# A nanobody against a HicB family antitoxin

The target is a bacterial type II toxin-antitoxin system HicB family antitoxin.

Target sequence: MGDQERYDISEVSLKPSLLTVIIFPDSGRYVAKCPELDLATEMDTPHEAVEAIVQMLKEYAEDYHSREEMFARSPNRAHHKPYIDVLLECKTDWDIQELLEIKYGHLHLQPVSTGVA

Starting nanobody, numbered sequentially along the chain: EVQLVESGGGLVQPGGSLRLSCTASGMILVIFRMGWYRQAPGNQRELAATIIINGSIRYADSVKGRFTISRDKNTVYLQMNSLKPEDTAVYYCHLIFRALDGPLESYWGQGTQVTVSS

A model of the two together, with the target as the first chain:
């Protein structure tokens, strides 16, 4: 390796997230879920699941933009617009990934809650 | 609560320059997108320029090369050069941000008039 330059990492900053991606194993595959936009996909590895949800976010934002009147009439998706507006300004997959908080989790059993007479 | 303070509008001759500023204050965790929209009489409000937290910038085609958006913390600037009569409009500052405890919020400024006439 040449001796033309040397450098160190002097500072790394952490940015707040726009969206959450939850990754969890399920039946031998890995699910990636974005709860804010109600999106999910699954792949054979966690790495592939992250890559897939990033592409899904990109495609969803483009679709939302192209059919905005339809999504504006949807009570379940009209509120996604501020997220879409930010996503549409991203130029690279890294730009999108910087806006994600990736969390690893598990399926949970919830106690059954029953009322008393 | 969040407040926006806009400044820099006014009357200018064609070919002139103006610099708009918009400062956001209050209980803001993070601002993901700041920008300027404009509305001429009888028209819909349209994008002029935006900048997102990652530094990516978008301009409307009609202002590319003449307008420059920049951001310093919670203040966004719009440097408008080579102004034309077609740029006459009310310019609105717009934010997309997260407060300390909730979902994204969208906030619009009061607007500032820019008039370009000979």
């Amino acid at each position: 390796m040449g001796d033309q330059e040397r450098y160190d990492i002097s500072e790394v900053s952490l940015k707040p997230s726009l969206l959450t991606v939850i990754i969890f194993p399920d039946s031998g595959r890995y699910v990636a879920k974005c709860p804010e936009l109600d999106l999910a996909t699954e792949m054979d590895t966690p790495h592939e699941a992250v890559e897939a949800i990033v592409q899904m976010l990109k495609e969803y934002a483009e679709d939302y933009h192209s059919r905005e009147e339809m999504f504006a009439r949807s009570p379940n998706r009209a509120h996604h617009k501020p997220y879409i507006d930010v996503l549409l300004e991203c130029k690279t997959d890294w730009d999108i990934q910087e806006l994600l908080e990736i969390k690893y989790g598990h399926l949970h059993l919830q106690p059954v809650s029953t009322g008393v007479a | 609560e969040v407040q926006l303070v806009e400044s820099g509008g006014g009357l200018v001759q064609p070919g002139g320059s103006l610099r708009l500023s918009c400062t956001a204050s209050g209980m803001i965790l993070v601002i993901f997108r700041m920008g300027w929209y404009r509305q001429a009489p009888g028209n819909q409000r349209e994008l002029a320029a935006t900048i997102i937290i990652n530094g990516s910038i978008r301009y409307a085609d009609s202002v590319k090369g003449r307008f420059t958006i920049s951001r310093d913390k919670n203040t966004v600037y719009l440097q408008m050069n080579s102004l034309k009569p077609e740029d006459t409009a009310v310019y609105y500052c717009h934010l997309i941000f997260r407060a300390l405890d909730g979902p994204l919020e969208s906030y619009w400024g009061q607007g500032t008039q820019v008039t370009v006439s000979s």

All structures and outcomes here are computational predictions of the binding interface, not measurements.

## CDR1 and CDR2 against the target's Pro16 and Glu89

The first variant is R33L+I53V. Binder Arg33 lies against target Asp85 and Val86 and forms a salt bridge with Glu89, while binder Ile53 rests on target Pro16. The pair is predicted to improve binding greatly and is carried forward. Leu33 packs against target Val86 and Glu89, Val53 only grazes Pro16 and Leu99, and binder Asn54 gains a hydrogen bond to target Glu98. A compact hydrophobic residue may suit Val86 better than arginine, though neither change is tested alone.

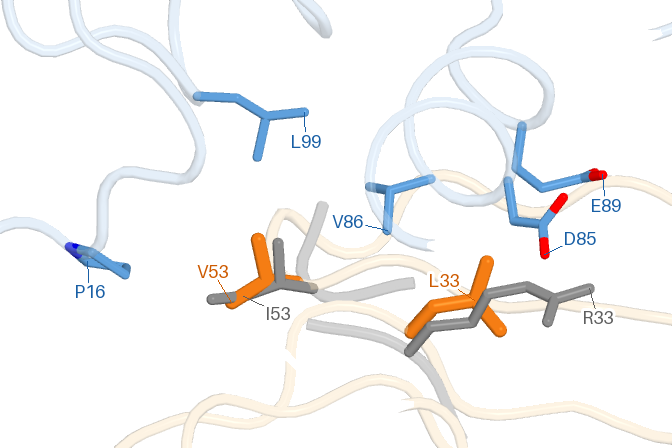
R33L+I53V near target Pro16, Val86 and Glu89, with old side chains gray, new ones orange and target residues blue. Each close-up shows one of several predicted models, with close polar atoms joined by dashes; the text goes by what most predictions agree on, which may be fewer bonds.

In F32L+R58F, binder Phe32 starts out covering target Pro16, Ser17, Leu18 and Val86, and Arg58 bonds to the target's Leu88 backbone and Glu89 carboxylate. This variant is predicted to bind far worse. The pose shifts, Leu32 only brushes its patch, and Phe58 packs around target Glu89 without polar bonds. Either loss could dislodge the binder.

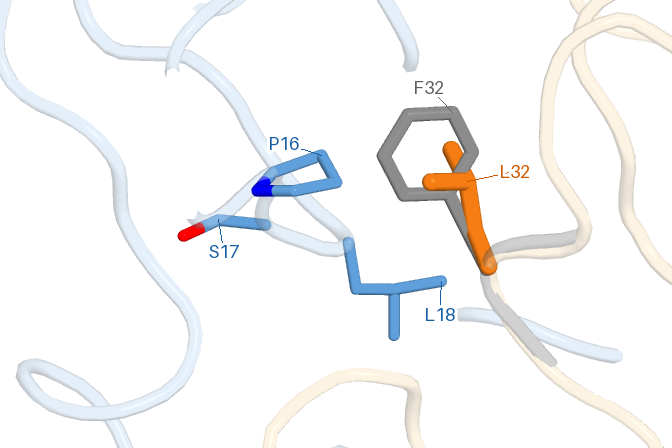
F32L near target Pro16, Ser17 and Leu18, with the old binder laid onto the new pose.

V30K+R58K+R98V alters binder Val30, which rests on target Pro16, along with Arg58 and CDR3's Arg98, which hydrogen-bonds to the target backbone at Ser17 and Leu18. It comes out behind in the prediction. Lys30 adds contacts at target Lys15 and Pro16, and Lys58 preserves arginine's bonds. Val98 makes no lasting contact, so its lost hydrogen bonds are the likeliest cost.

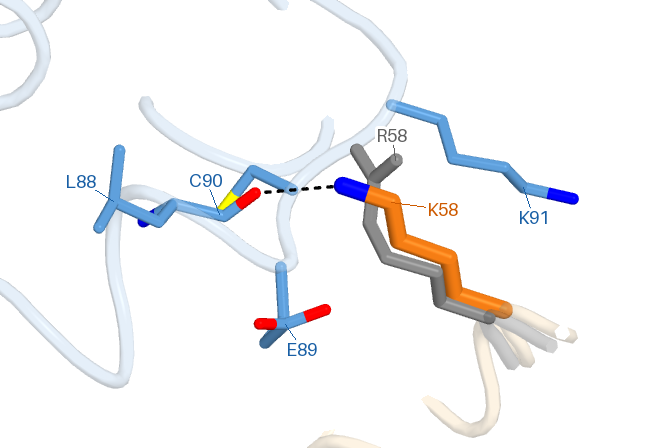
R58K beside target Leu88, Glu89, Cys90 and Lys91.

Next is S56V+R58N+I96V. Binder Ser56 hydrogen-bonds to target Asp95, Arg58 holds Leu88 and Glu89, and Ile96 sits on Pro82, Asp85 and Val86. The combination is predicted to bind better and becomes the best design so far. Val56 packs against target Lys91 and Asp95, Asn58 hydrogen-bonds to both backbone and side chain of Glu89, and Val96 keeps Pro82 and Val86. Well-placed neutral donors can apparently serve Glu89 without a salt bridge.

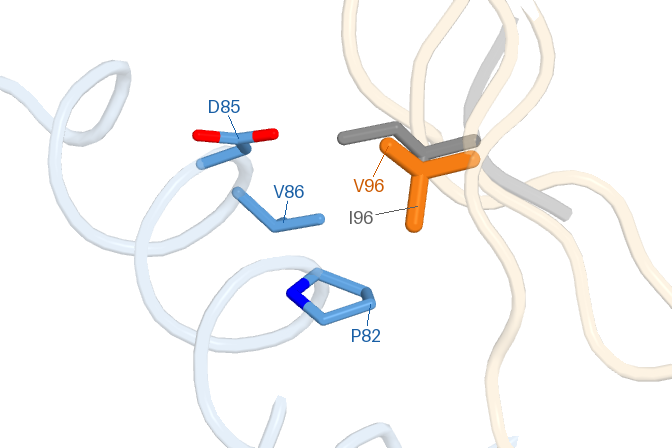
I96V beside target Pro82, Asp85 and Val86.

I52T+N58A+S106T changes binder Ile52 and Asn58, both on target Glu89, and Ser106, on target Pro82. It is predicted to impair binding. All three replacements make only faint contact, and binder Thr50 loses its hydrogen bond and packing with Glu89. Stripping that glutamate of partners probably explains the decline.

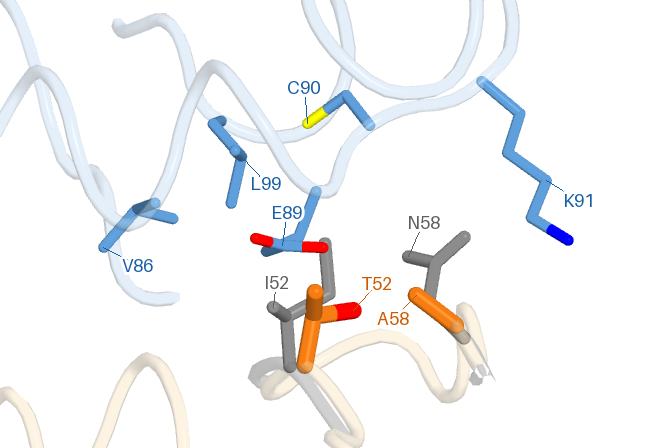
I52T+N58A near target Glu89, Cys90 and Lys91.

## The patch around the target's Leu18, Pro82 and Val86

F32I+N54D+L104F replaces binder Phe32, Asn54 and Leu104. Asn54 hydrogen-bonds to target Glu98 and the Asp95 backbone, and Leu104 covers target Leu18, Pro82 and Tyr83. The variant falls far behind in the prediction. No reliable pose emerges, so there are no contacts to read, but losing the ring at 32 and placing an acid near Glu98 are both plausible causes.

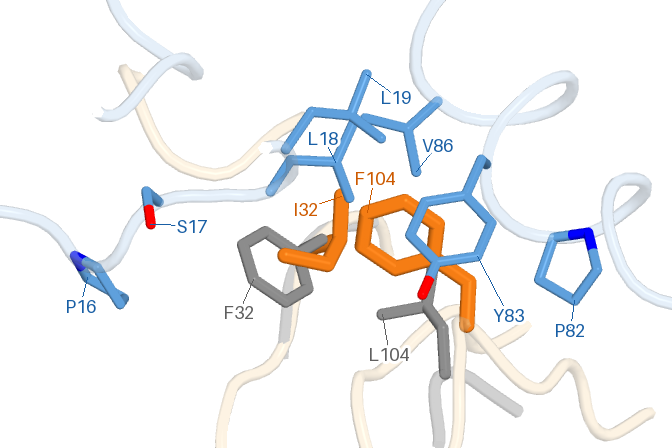
F32I+L104F near target Pro16, Leu18, Tyr83 and Val86, with the variant laid onto the earlier pose.

V30Q+F32D changes two binder residues that lie on target Pro16. Binding is predicted to be much worse, and the model cannot place the nanobody with confidence. Aspartate is costly to shield from water, so it probably suits the largely nonpolar surface under Phe32 poorly.

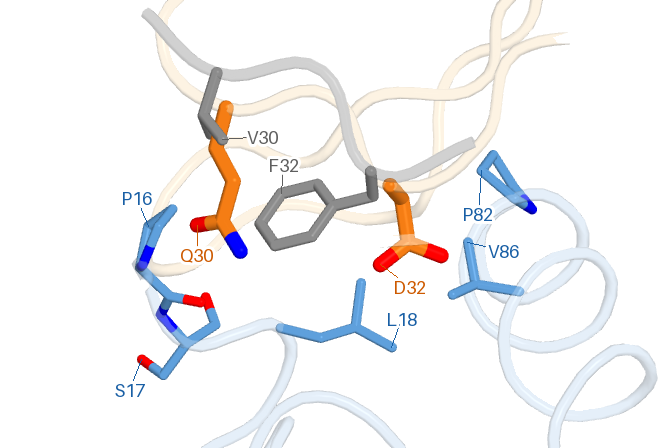
V30Q+F32D near target Pro16, Leu18 and Val86, with the variant laid onto the earlier pose.

In T50N+N54G+L104F+S106D, the binder's Thr50 begins on target Glu89, Asn54 on Asp95 and Glu98, Leu104 on Leu18, Pro82 and Tyr83, and Ser106 on Pro82. The set is predicted to impair binding severely. Asn50 and Phe104 keep their predecessors' partners, but Gly54 loses both hydrogen bonds. Asp106 pairs with target Lys81 while coming close to the like-charged Asp85. The lost bonds and this repulsion may outweigh the new salt bridge.

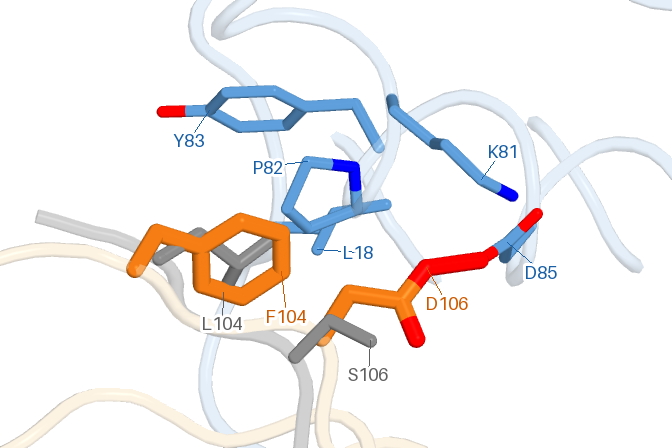
L104F+S106D near target Leu18, Lys81, Tyr83 and Asp85.

L29E+A99G+L104V+E105D combines binder Leu104 with three peripheral positions: Leu29 and Ala99 have no stable target contact, and Glu105 just brushes target Pro82. This variant comes out ahead in the prediction, and all four changes are kept. Val104 retains target Leu18 and Tyr83 but leaves Pro82, the other three gain nothing, and binder Leu33 slips off target Glu89. The contacts do not explain the improvement.

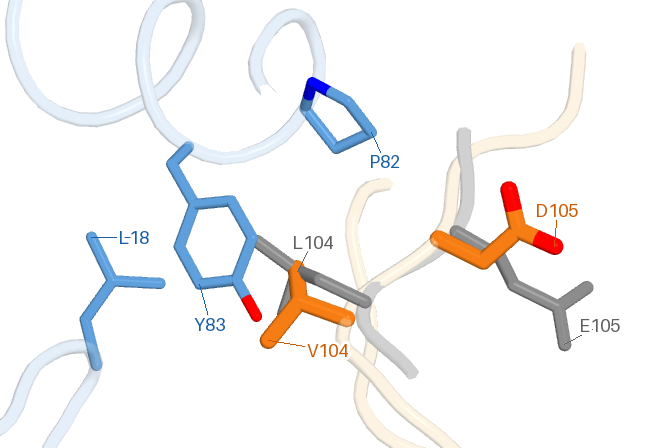
L104V+E105D beside target Leu18, Pro82 and Tyr83.

F32H+L33E changes the neighboring binder residues that share target Val86. It is predicted to bind far worse, with no dependable pose. Histidine offers a smaller, more polar ring, and glutamate would sit near target Asp85 and Glu89, so both weaker packing and repulsion are possible.

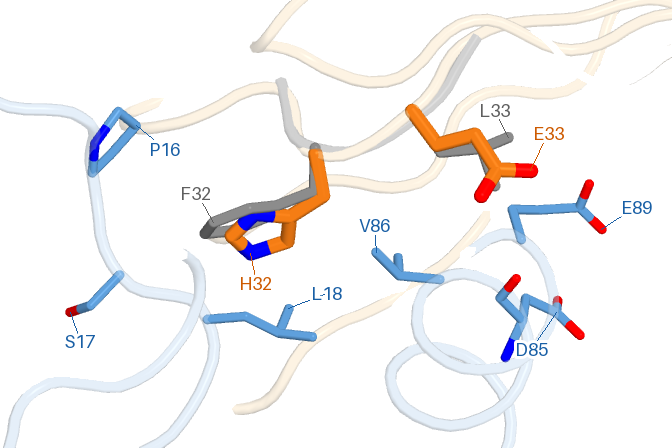
F32H+L33E near target Leu18, Asp85, Val86 and Glu89, with the variant laid onto the earlier pose.

F32W+L33A enlarges one of those binder side chains on target Val86 and shrinks the other. The predicted loss of binding is again large, and the pose is uncertain. Tryptophan may crowd the patch, while alanine may leave Val86 poorly covered.

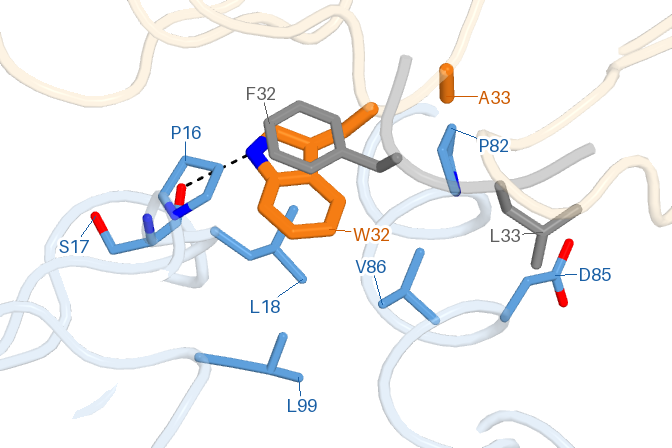
F32W+L33A near target Pro16, Leu18 and Val86.

## The target's acidic stretch from Asp85 to Glu98

I52K+H94R replaces binder Ile52, which lies against target Glu89, and His94, which hydrogen-bonds to target Asp85. It comes out far behind in the prediction. Arg94 forms a salt bridge with Asp85, but Lys52 merely packs on Glu89. Binder Phe32 loses target Val86, and Asn54 loses Lys15 and the Asp95 backbone. The longer side chains may disturb the fit more than their charges help.

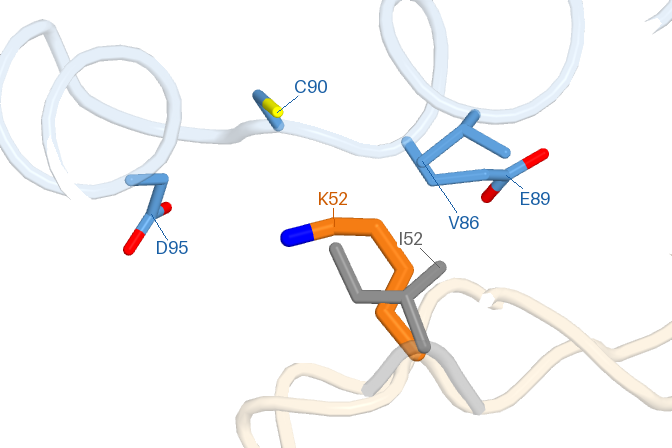
I52K near target Val86, Glu89, Cys90 and Asp95.

F32I+N54L+D105M alters binder Phe32, Asn54, which now touches target Lys15 as well as Asp95 and Glu98, and Asp105, which skims target Pro82. The variant is predicted to bind much worse. Ile32 keeps target Leu18 and Val86 but misses Pro16 and Ser17, and Leu54 trades hydrogen bonds for packing on Asp95, Glu98 and Leu99. Met105 stays marginal, and binder His94 releases target Asp85. Reduced coverage and lost polar bonds probably both contribute.

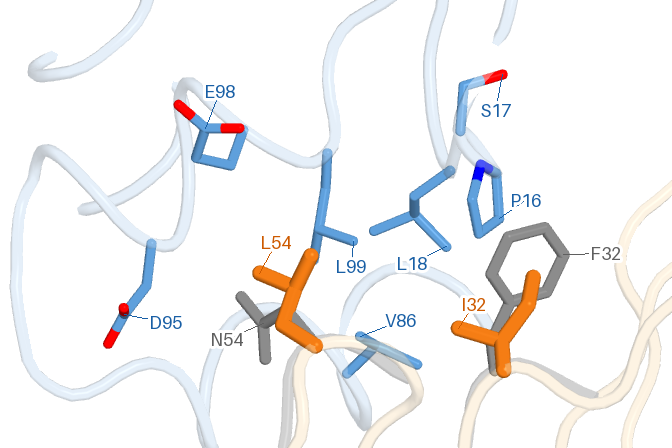
F32I+N54L near target Pro16, Leu18, Val86, Asp95 and Glu98.

L33Y+I57F+R98L+S106D changes binder Leu33 on target Val86, Ile57, whose backbone bonds to target Lys91, Arg98 on the Ser17 and Leu18 backbone, and Ser106 on Pro82. It is predicted to impair binding heavily and yields no trustworthy pose. Leucine cannot supply arginine's hydrogen bonds and tyrosine may be too bulky, but the causes cannot be separated.

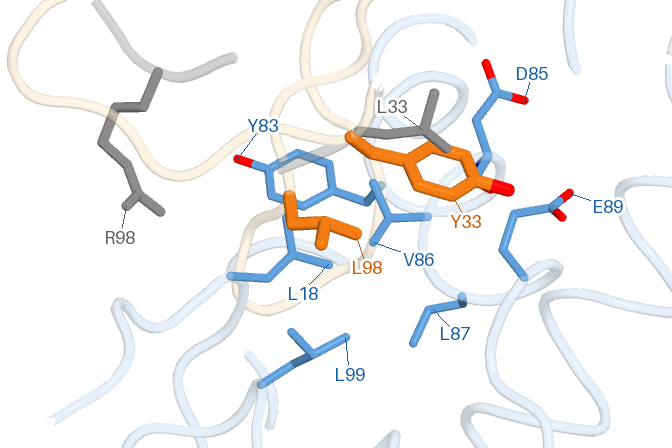
L33Y+R98L near target Leu18, Val86 and Glu89, with the variant laid onto the earlier pose.

F32L+I52Y+N54D reaches across the site, from binder Phe32 on target Pro16 and Leu18, through Ile52 on Glu89, to Asn54 on Glu98. This too lands far behind in the prediction, without a settled pose. The smaller residue at 32 and the acid at 54 each appeared in earlier setbacks, which leaves the effect of Tyr52 unclear.

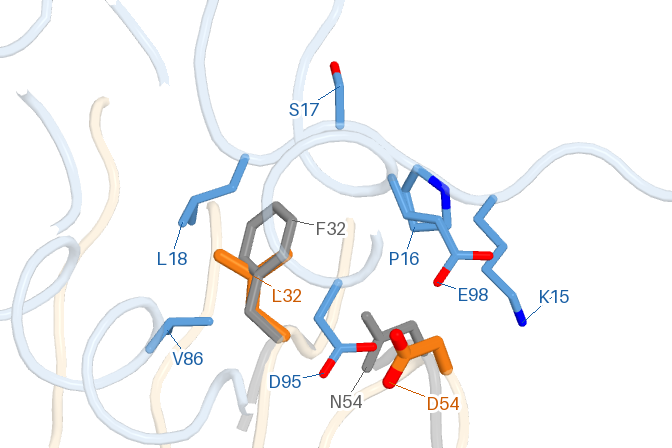
F32L+N54D near target Pro16, Leu18, Asp95 and Glu98, with the variant laid onto the earlier pose.

## CDR2 and CDR3 on either side of the target's Val86

T50S+I57P+S106T changes binder Thr50, hydrogen-bonded to target Glu89, Ile57, bonded through its backbone to Lys91, and Ser106, on Pro82. Predicted binding is about the same, and the best design so far stands. Ser50 and Pro57 preserve both bonds, Thr106 touches the target only lightly, and small gains and losses appear elsewhere. The retained hydroxyl and backbone contact probably account for the tolerance.

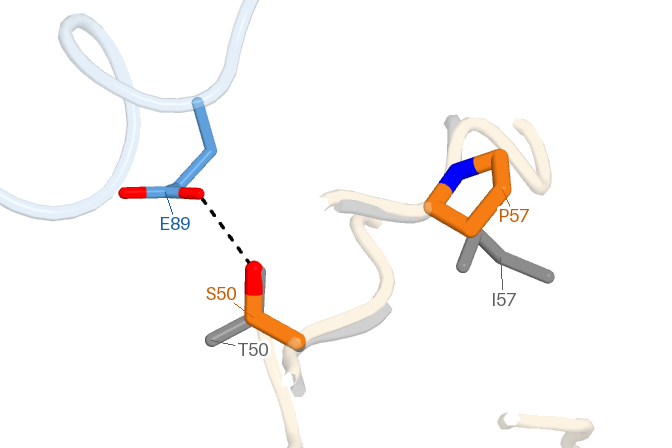
T50S+I57P beside target Glu89.

F32W+V96P+R98K+P103L replaces binder Phe32, Val96 on target Pro82 and Val86, Arg98 on the Ser17 and Leu18 backbone, and Pro103, which grazes Tyr83. Binding is predicted to be far worse, and no convincing pose is found. Besides possible crowding by tryptophan, adding one proline and removing another could reshape CDR3.

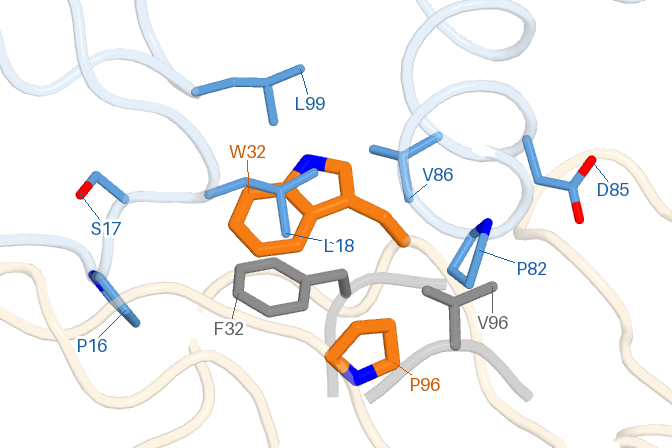
F32W+V96P near target Pro16, Leu18, Pro82 and Val86.

T50N+N54D+D105K changes binder Thr50 on target Glu89, Asn54 on Lys15, Asp95 and Glu98, and Asp105 beside Pro82. It is predicted to bind worse. Asn50 keeps the Glu89 bond and Lys105 stays peripheral, but Asp54 loses its hydrogen bonds and sits near the negative charge of target Glu98. Binder His94 also loses target Asp85. Replacing a donor with a repelling acid is the likeliest cause.

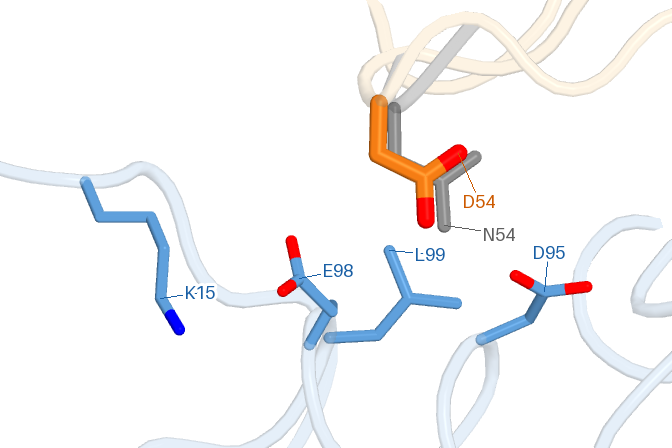
N54D near target Lys15, Asp95, Glu98 and Leu99.

## What the target wants from a binder

The best design overall combines R33L+I53V, S56V+R58N+I96V and L29E+A99G+L104V+E105D. It is predicted to bind far better than the start, with a confidently modelled interface.

Final sequence: EVQLVESGGGLVQPGGSLRLSCTASGMIEVIFLMGWYRQAPGNQRELAATIIVNGVINYADSVKGRFTISRDKNTVYLQMNSLKPEDTAVYYCHLVFRGLDGPVDSYWGQGTQVTVSS

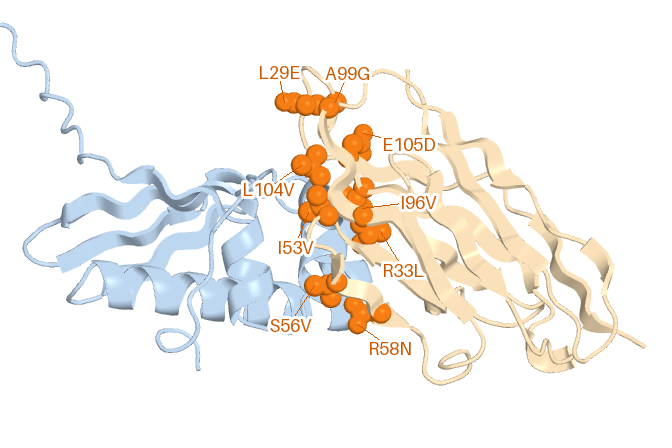
The final complex, with the target pale blue, the binder pale orange and side chains that differ from the start as orange spheres.

The predictions favor a closely fitted hydrophobic center. Binder Phe32 spans target Pro16, Ser17, Leu18 and Val86, and every variant replacing it falls far behind, though always alongside other changes. Around it they favor modest aliphatic side chains: binder Leu33 and Val96 on target Val86, Val30 and Val53 on Pro16, Val104 on Leu18 and Tyr83, and Ile52 along Glu89.

At the target's acids, the predictions favor neutral hydrogen-bond donors: binder Asn58 and a small hydroxyl at 50 for target Glu89, Asn54 for Glu98 and the Asp95 backbone, and His94 for Asp85. They also favor keeping binder Arg98 against the target backbone at Ser17 and Leu18.

They argue against acids at binder positions 32, 33, 54 and 106, against resizing Phe32, and against aromatic bulk at 33, 52, 58 and 104. Positive charge alone is no remedy on this acidic surface, where a new salt bridge can accompany a worse predicted fit.